Side-chain requirements for a nanobody against a Hymenobacter T9SS sorting domain

The site on the T9SS type A sorting domain-containing protein from Hymenobacter sp. posed a problem of mixed chemistry. Valine, leucine and isoleucine side chains lay exposed among basic and amide groups, so a binder had to cover nonpolar surface without leaving buried polar groups unpaired.

Target sequence: VAGYLIPTRVLATQSQQQRDEMVELYPNPASTELTVRLPVSSKTPVQVSLLTVLGKTVQTTAIASGQLQQGAKLNLSDVANGLYIVQLRSSAGTFTKRVVIQH

Starting nanobody (VHH) sequence: QVQLQESGGGLVQAGGSLRLSCAASGRTSDIDYRGWYRQAPGKERELVATIDESGRPIYADSVRGRFTIARDNAKNTVYLQMNSLNPEDTAVYYCNAIEFPYGSDDFDAYWGQGTQVTVSS

Computed backbone of the complex, before any changes:
Amino acid sequence: VAGYLIPTRVLATQSQQQRDEMVELYPNPASTELTVRLPVSSKTPVQVSLLTVLGKTVQTTAIASGQLQQGAKLNLSDVANGLYIVQLRSSAGTFTKRVVIQH
Amino acid sequence: QVQLQESGGGLVQAGGSLRLSCAASGRTSDIDYRGWYRQAPGKERELVATIDESGRPIYADSVRGRFTIARDNAKNTVYLQMNSLNPEDTAVYYCNAIEFPYGSDDFDAYWGQGTQVTVSS
């Protein structure tokens, strides 16, 4: 009954929402620069990717978790206007957050 | 779940205008962004314009000033007015809808079948 009344997608979304709420992006909309903050510890660098809504990766870089805890800056000067997802892959899991880029 | 139907494509001479329409049906109450993408032969699909639920548009730099996106919520339809067309605008134009499920920053995307726009010199 619980599975029928509370769709599996809603439950997974709530779990993913809690992880994704840890990501801070500013400014949003962003123009030439985006600050990404993630307050988690990782001994390995976090892979930070910028993806289009078509699933294309337009940037990726590895950033130490200490820099992400303080706020790491991404250069967006060559990124076209649109809707994007910032994806952070760490040993603690994958975190995603949407951003609007508008020059 | 969400069905999108484009119309309004066709052949037009350079300098001309076309208006594309994208009617949505099905479960549409949670759509956050409606928009247009295009794909020319041998190229990747690229953003043309998108509009959020409050009416705020985003345009690709290549179309800013020439194209206008608008939504008519009563008809569940989004329009793309394309003015001052040039041959580089020739492409298949796809409408889309973007939905962010309850409380998530992940998303679902829905696509139309596409409508051909051909701009002759």

All structures and binding changes described here were computational predictions, not experimental observations. Residues were numbered sequentially along each chain, without an antibody numbering scheme.

In the starting model, binder Y37, I98 and F107 gathered around target V53, with F107 also reaching I85. Binder R45 and W111 lay against target L54, while binder Y33, I58 and F100 met target L83, V100 and R98, respectively. Salt bridges joined binder E44 to target K56 and binder D105 to target K97 and R98. Target N81 was hydrogen-bonded to binder D61 and the backbone of Y59. Each candidate was made from, and compared with, the best design so far, termed the template.

1. The paired CDR3 substitutions I98Y and D108P ranked far lower than the starting design. I98 had rested on target V53, whereas D108 had no stable contact. The candidate could not be placed reliably on the target. Crowding by tyrosine or a backbone restricted by proline could have been responsible, but the effects were not separated.

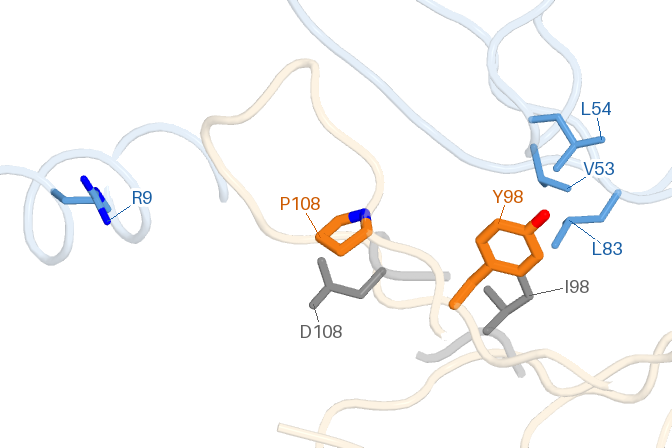
I98Y and D108P, with old side chains in gray, new ones in orange, and target R9, V53, L54 and L83 in blue. Here and below, any dashes link polar atoms that lie close in one sampled model; the text counts only contacts that most of the models share.

2. Together, I58L in CDR2 and S104A in CDR3 were predicted to be harmless, without benefit. Leucine kept the contact with target V100 and added G82 and Q102, while alanine reached target I85 from a previously unengaged position. Binder D32 also paired with target R98, and binder Y102 met target Q17. These additions brought no advantage, and the template was kept.

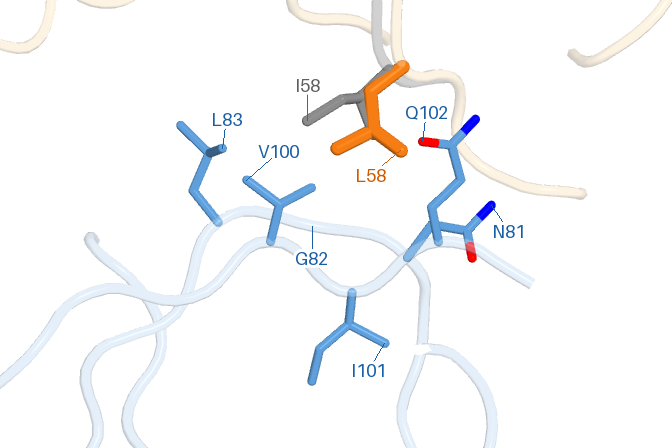
I58L with target N81, G82, L83, V100, I101 and Q102.

3. A109L in CDR3 ranked higher and became the template. Alanine had made no lasting contact, whereas leucine grazed target V53 and L54. The longer side chain may have extended the nonpolar cover over this loop, although so light a contact offered only a tentative explanation.

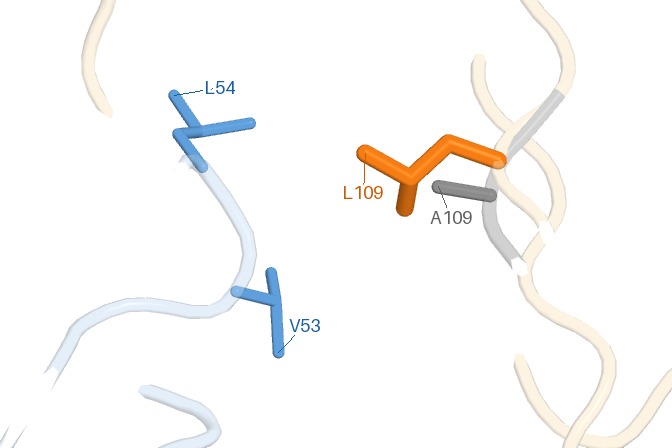
A109L with target V53 and L54.

4. P101R in CDR3 was predicted to be helpful and was carried forward. Neither residue engaged the target steadily. Relative to the template, however, binder S104 gained a backbone hydrogen bond to target R98, and binder D105 recovered its packing against K97 and its salt bridge with R98. The benefit may therefore have been indirect, with the loss of proline letting the loop settle differently.

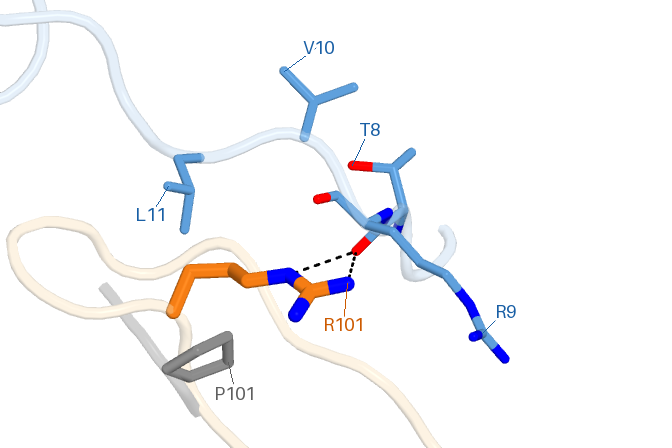
P101R with target T8, R9, V10 and L11.

5. The candidate combining D105S and F107Y in CDR3 ranked higher and replaced the template. D105 had contacted target T96, K97 and R98 but also lay near the like charge of target D20. Serine gave up the K97 contact and the R98 salt bridge, kept the T96 contact and a hydrogen bond to the R98 backbone, and gained a backbone hydrogen bond to D20. Binder S104 lost its bond to R98. Tyrosine preserved the ring's packing against target V53 and I85 and added a hydrogen bond to the V53 backbone. Relief of repulsion and the new hydroxyl were both plausible contributors, but neither substitution was tested alone.

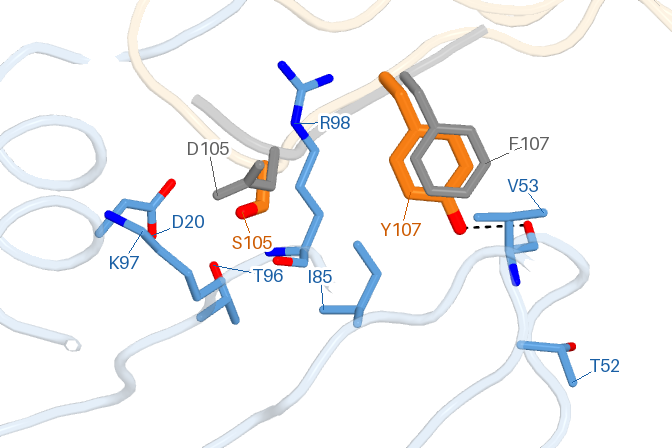
D105S and F107Y with target D20, V53, I85, T96, K97 and R98.

6. S104T in CDR3 left the ranking essentially unchanged and was not adopted. Serine had only brushed target Q17 and D20, whereas threonine settled against Q17 in a shifted pose. Closer contact with this helical residue apparently offered no net gain.

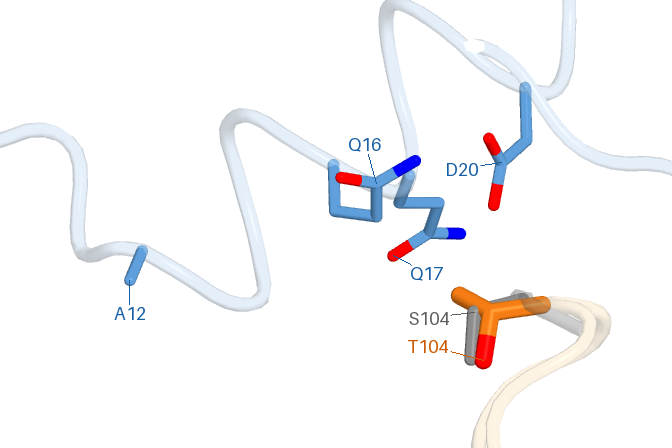
S104T with target A12, Q16, Q17 and D20.

7. D108N in CDR3 was predicted to be harmless, and the template stood. Neither the acid nor the amide had a persistent target partner, which suggested that the negative charge here was dispensable.

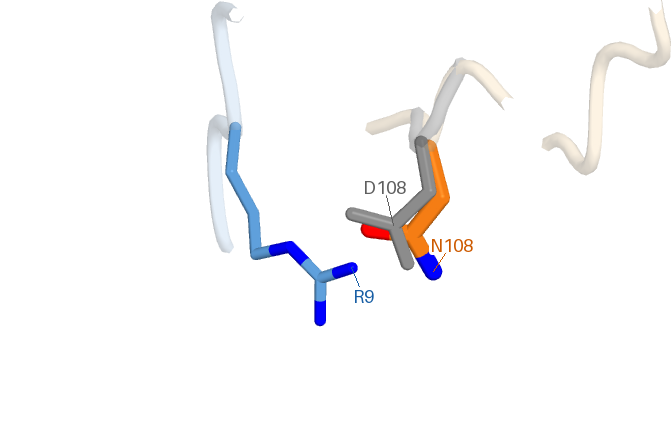
D108N with target R9, the old binder superimposed on the new pose.

8. With E53T in CDR2, the candidate ranked about level with the template and was set aside. This binder position stayed clear of the target before and after, consistent with its tolerance of a shorter, uncharged side chain.

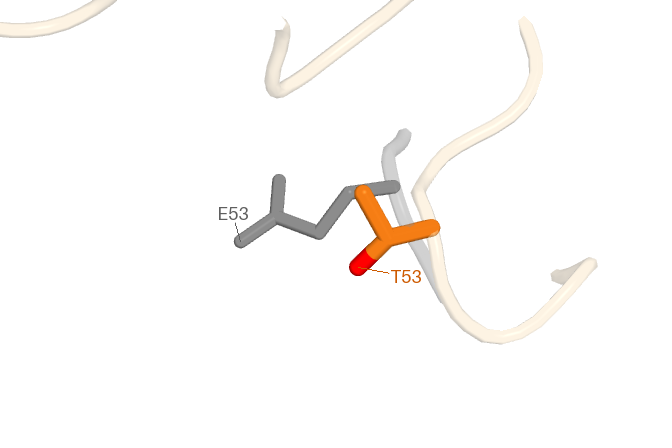
E53T, with no target residue near enough to be drawn.

9. D106E in CDR3 made no appreciable difference to the ranking and was not retained. The longer acid exchanged faint contacts with target L11 and A12 for a similarly faint one with Q16. Neither arrangement appeared to contribute much.

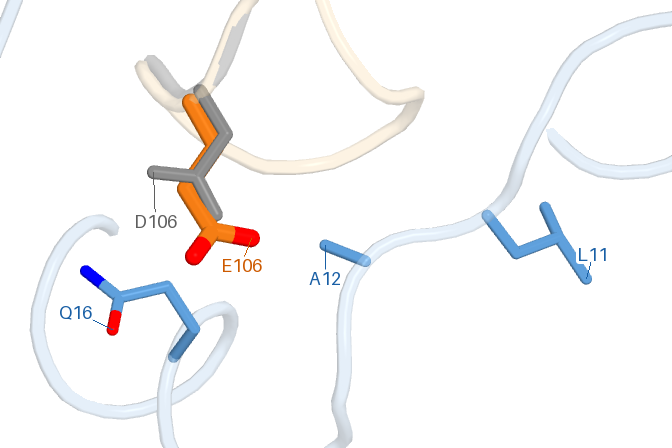
D106E with target L11, A12 and Q16.

10. I98F in CDR3 was predicted to be very harmful. Phenylalanine still lay against target V53, but the pose moved. Binder E44, R45 and I58 lost their packing against target K56, L54 and N81, respectively, while binder T50 gained contact with target L83. The ring was probably too bulky for the space that isoleucine filled, an interpretation that also fitted the earlier candidate containing I98Y.

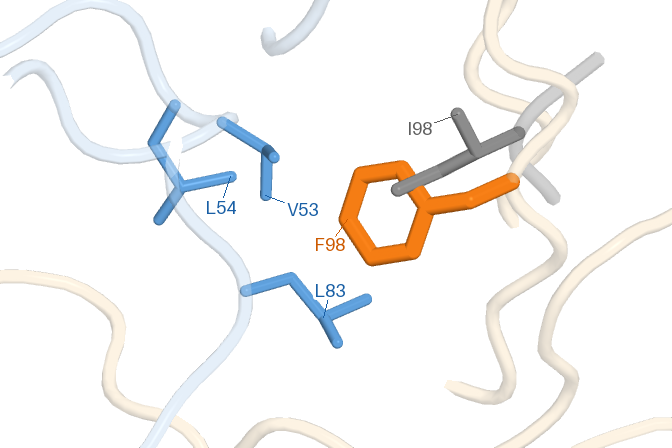
I98F with target V53, L54 and L83.

11. F100Q and Y102W, introduced together in CDR3, ranked far lower. F100 had lain against target L83 and R98, whereas glutamine scarcely reached R98. Tryptophan, replacing an unengaged tyrosine, contacted target V53, Y84, I85 and R98 in an altered pose. Binder I98 moved from target V53 to L83, binder Y37 moved from L54 to V53, and binder I58 left N81, while binder D32 gained a salt bridge with R98. Either loss of the phenyl ring or intrusion of the indole could have disrupted the original fit.

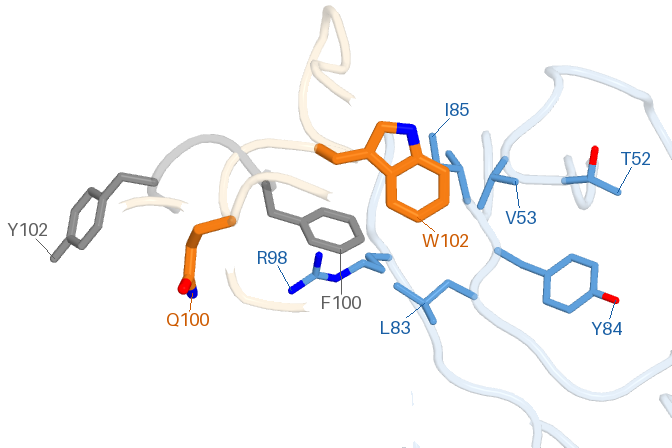
F100Q and Y102W with target V53, L83, Y84, I85 and R98, the old binder superimposed on the new pose.

12. Y33L in CDR1 also ranked far below the template. Tyrosine had covered target L83, which leucine only skimmed. The binder shifted, and its E44 and R45 no longer rested against target K56 and L54. Hydrophobicity alone thus seemed insufficient here, and the reach or flat face of the ring may have helped to orient the binder.

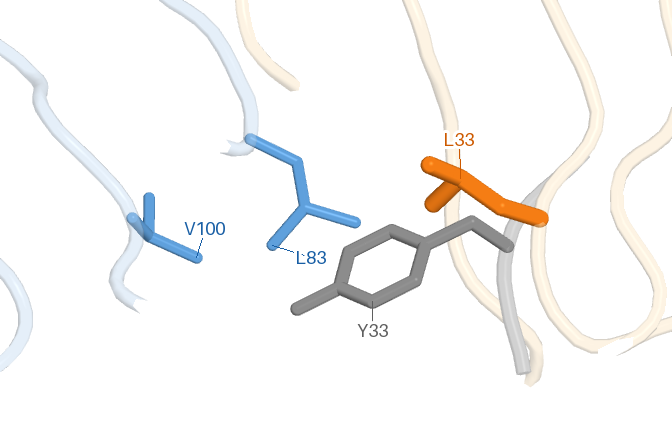
Y33L with target L83 and V100.

13. Y33T, at the same position, was predicted to be harmful. Threonine had no steady contact with target L83, and the same E44 and R45 packing was lost. Binder D32 gained a salt bridge with target R98, and binder L109 closed onto target L54, which perhaps made the penalty milder than with leucine. Both results pointed to a preference for the aromatic residue, and Y33 was kept.

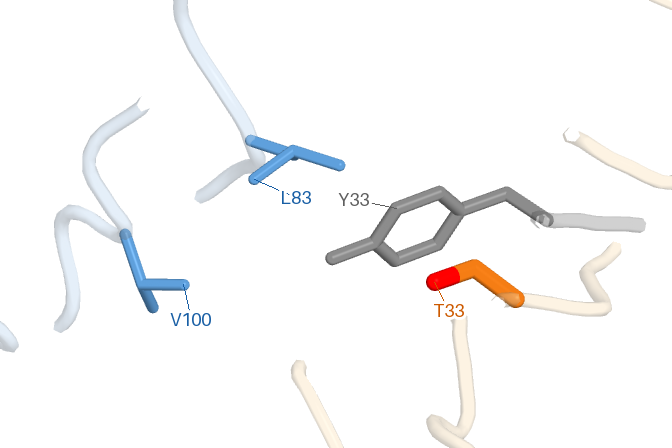
Y33T with target L83 and V100.

14. R34M in CDR1 was predicted to be harmless but was not carried forward. Neither side chain held a target contact. The pose nevertheless shifted, with binder R101 gaining a hydrogen bond to the backbone of target V10 and binder E44 losing its packing against K56. These changes may have offset each other.

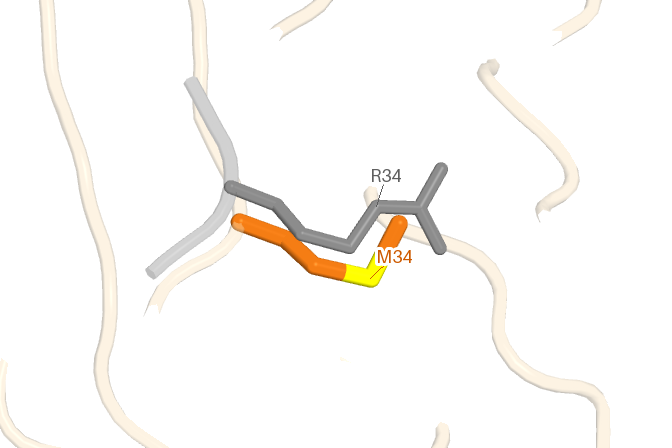
R34M, with no target residue within drawing range.

15. The CDR2 substitution I58Q ranked far lower. Isoleucine had fitted against target N81, G82 and V100, and with glutamine no dependable binding pose emerged. Since leucine had been tolerated alongside S104A, the likely cause was the placement of a polar amide on a patch better suited to a branched hydrocarbon.

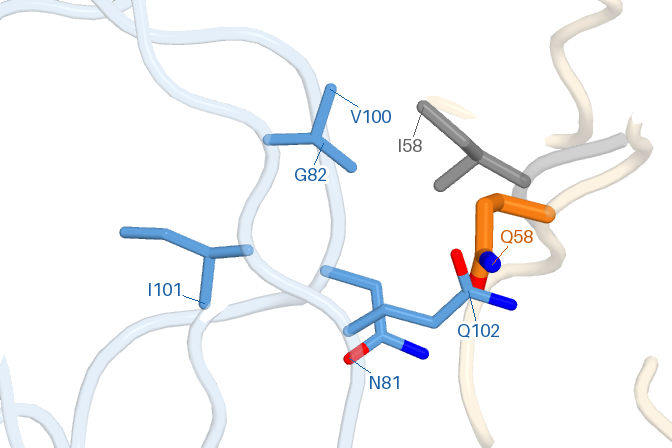
I58Q with target N81, G82, V100, I101 and Q102, the variant superimposed on the earlier design's pose.

16. E99K in CDR3 ranked about the same as the template, which was retained. Although flanked by the interface residues I98 and F100, this position had no consistent target contact with either charge, which probably explained why the reversal was tolerated.

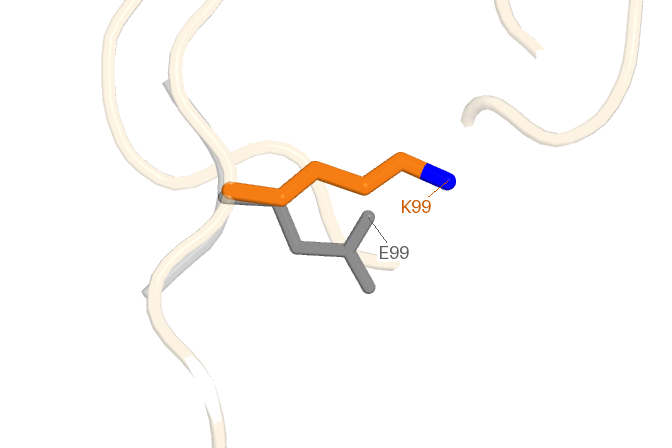
E99K, with no target residue close enough to appear.

17. Y59F in CDR2 was predicted to be neutral and was not adopted. Both residues hydrogen-bonded to target N81 through their backbone, an interaction that did not require the tyrosine hydroxyl.

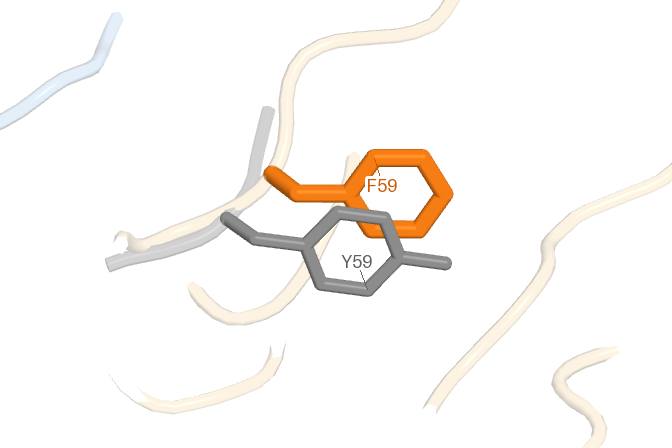
Y59F, with no target residue near enough to be shown.

The best design was candidate 5, which carried P101R, D105S, F107Y and A109L. It ranked far higher than the starting nanobody, and its interface was predicted with confidence. That interface also included hydrogen bonds from the backbone of binder P57 to target Q102 and from binder R64 to the backbone of target H103.

Final sequence: QVQLQESGGGLVQAGGSLRLSCAASGRTSDIDYRGWYRQAPGKERELVATIDESGRPIYADSVRGRFTIARDNAKNTVYLQMNSLNPEDTAVYYCNAIEFRYGSSDYDLYWGQGTQVTVSS

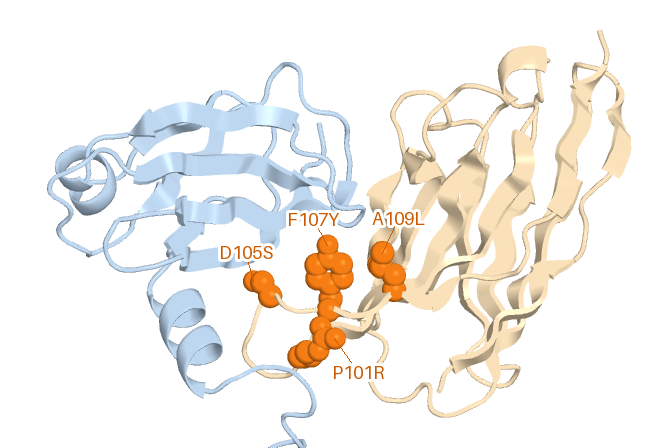
The final complex, with the target in pale blue, the binder in pale orange, and side chains that differ from the start as orange spheres.

Overall, the predictions favored closely fitted nonpolar cover over target V53, L54, L83, I85 and V100. On the binder, this meant an aromatic ring at position 33, a branched aliphatic residue at 58, and isoleucine in preference to a ring at 98, supplemented by leucine at 109. F100 was best retained, although it was replaced only together with Y102. Framework residues Y37, R45 and W111 surrounded target L54, and E44 and D61 partnered target K56 and N81, but none of these was varied.

Within CDR3, the predictions favored arginine over proline at 101 and, as a pair, a small neutral hydrogen-bonding residue at 105 near target D20 with a tyrosine at 107 bonding to the target backbone. The substitutions tried at binder positions 34, 53, 59, 99, 104 and 106, like the amide at 108, offered no predicted gain. The changes to avoid were added bulk at 98, a polar residue at 58, loss of the ring at 33, and the combination of F100Q with Y102W. New contacts alone did not ensure better predicted binding, particularly when they came with displacement of the existing hydrophobic fit.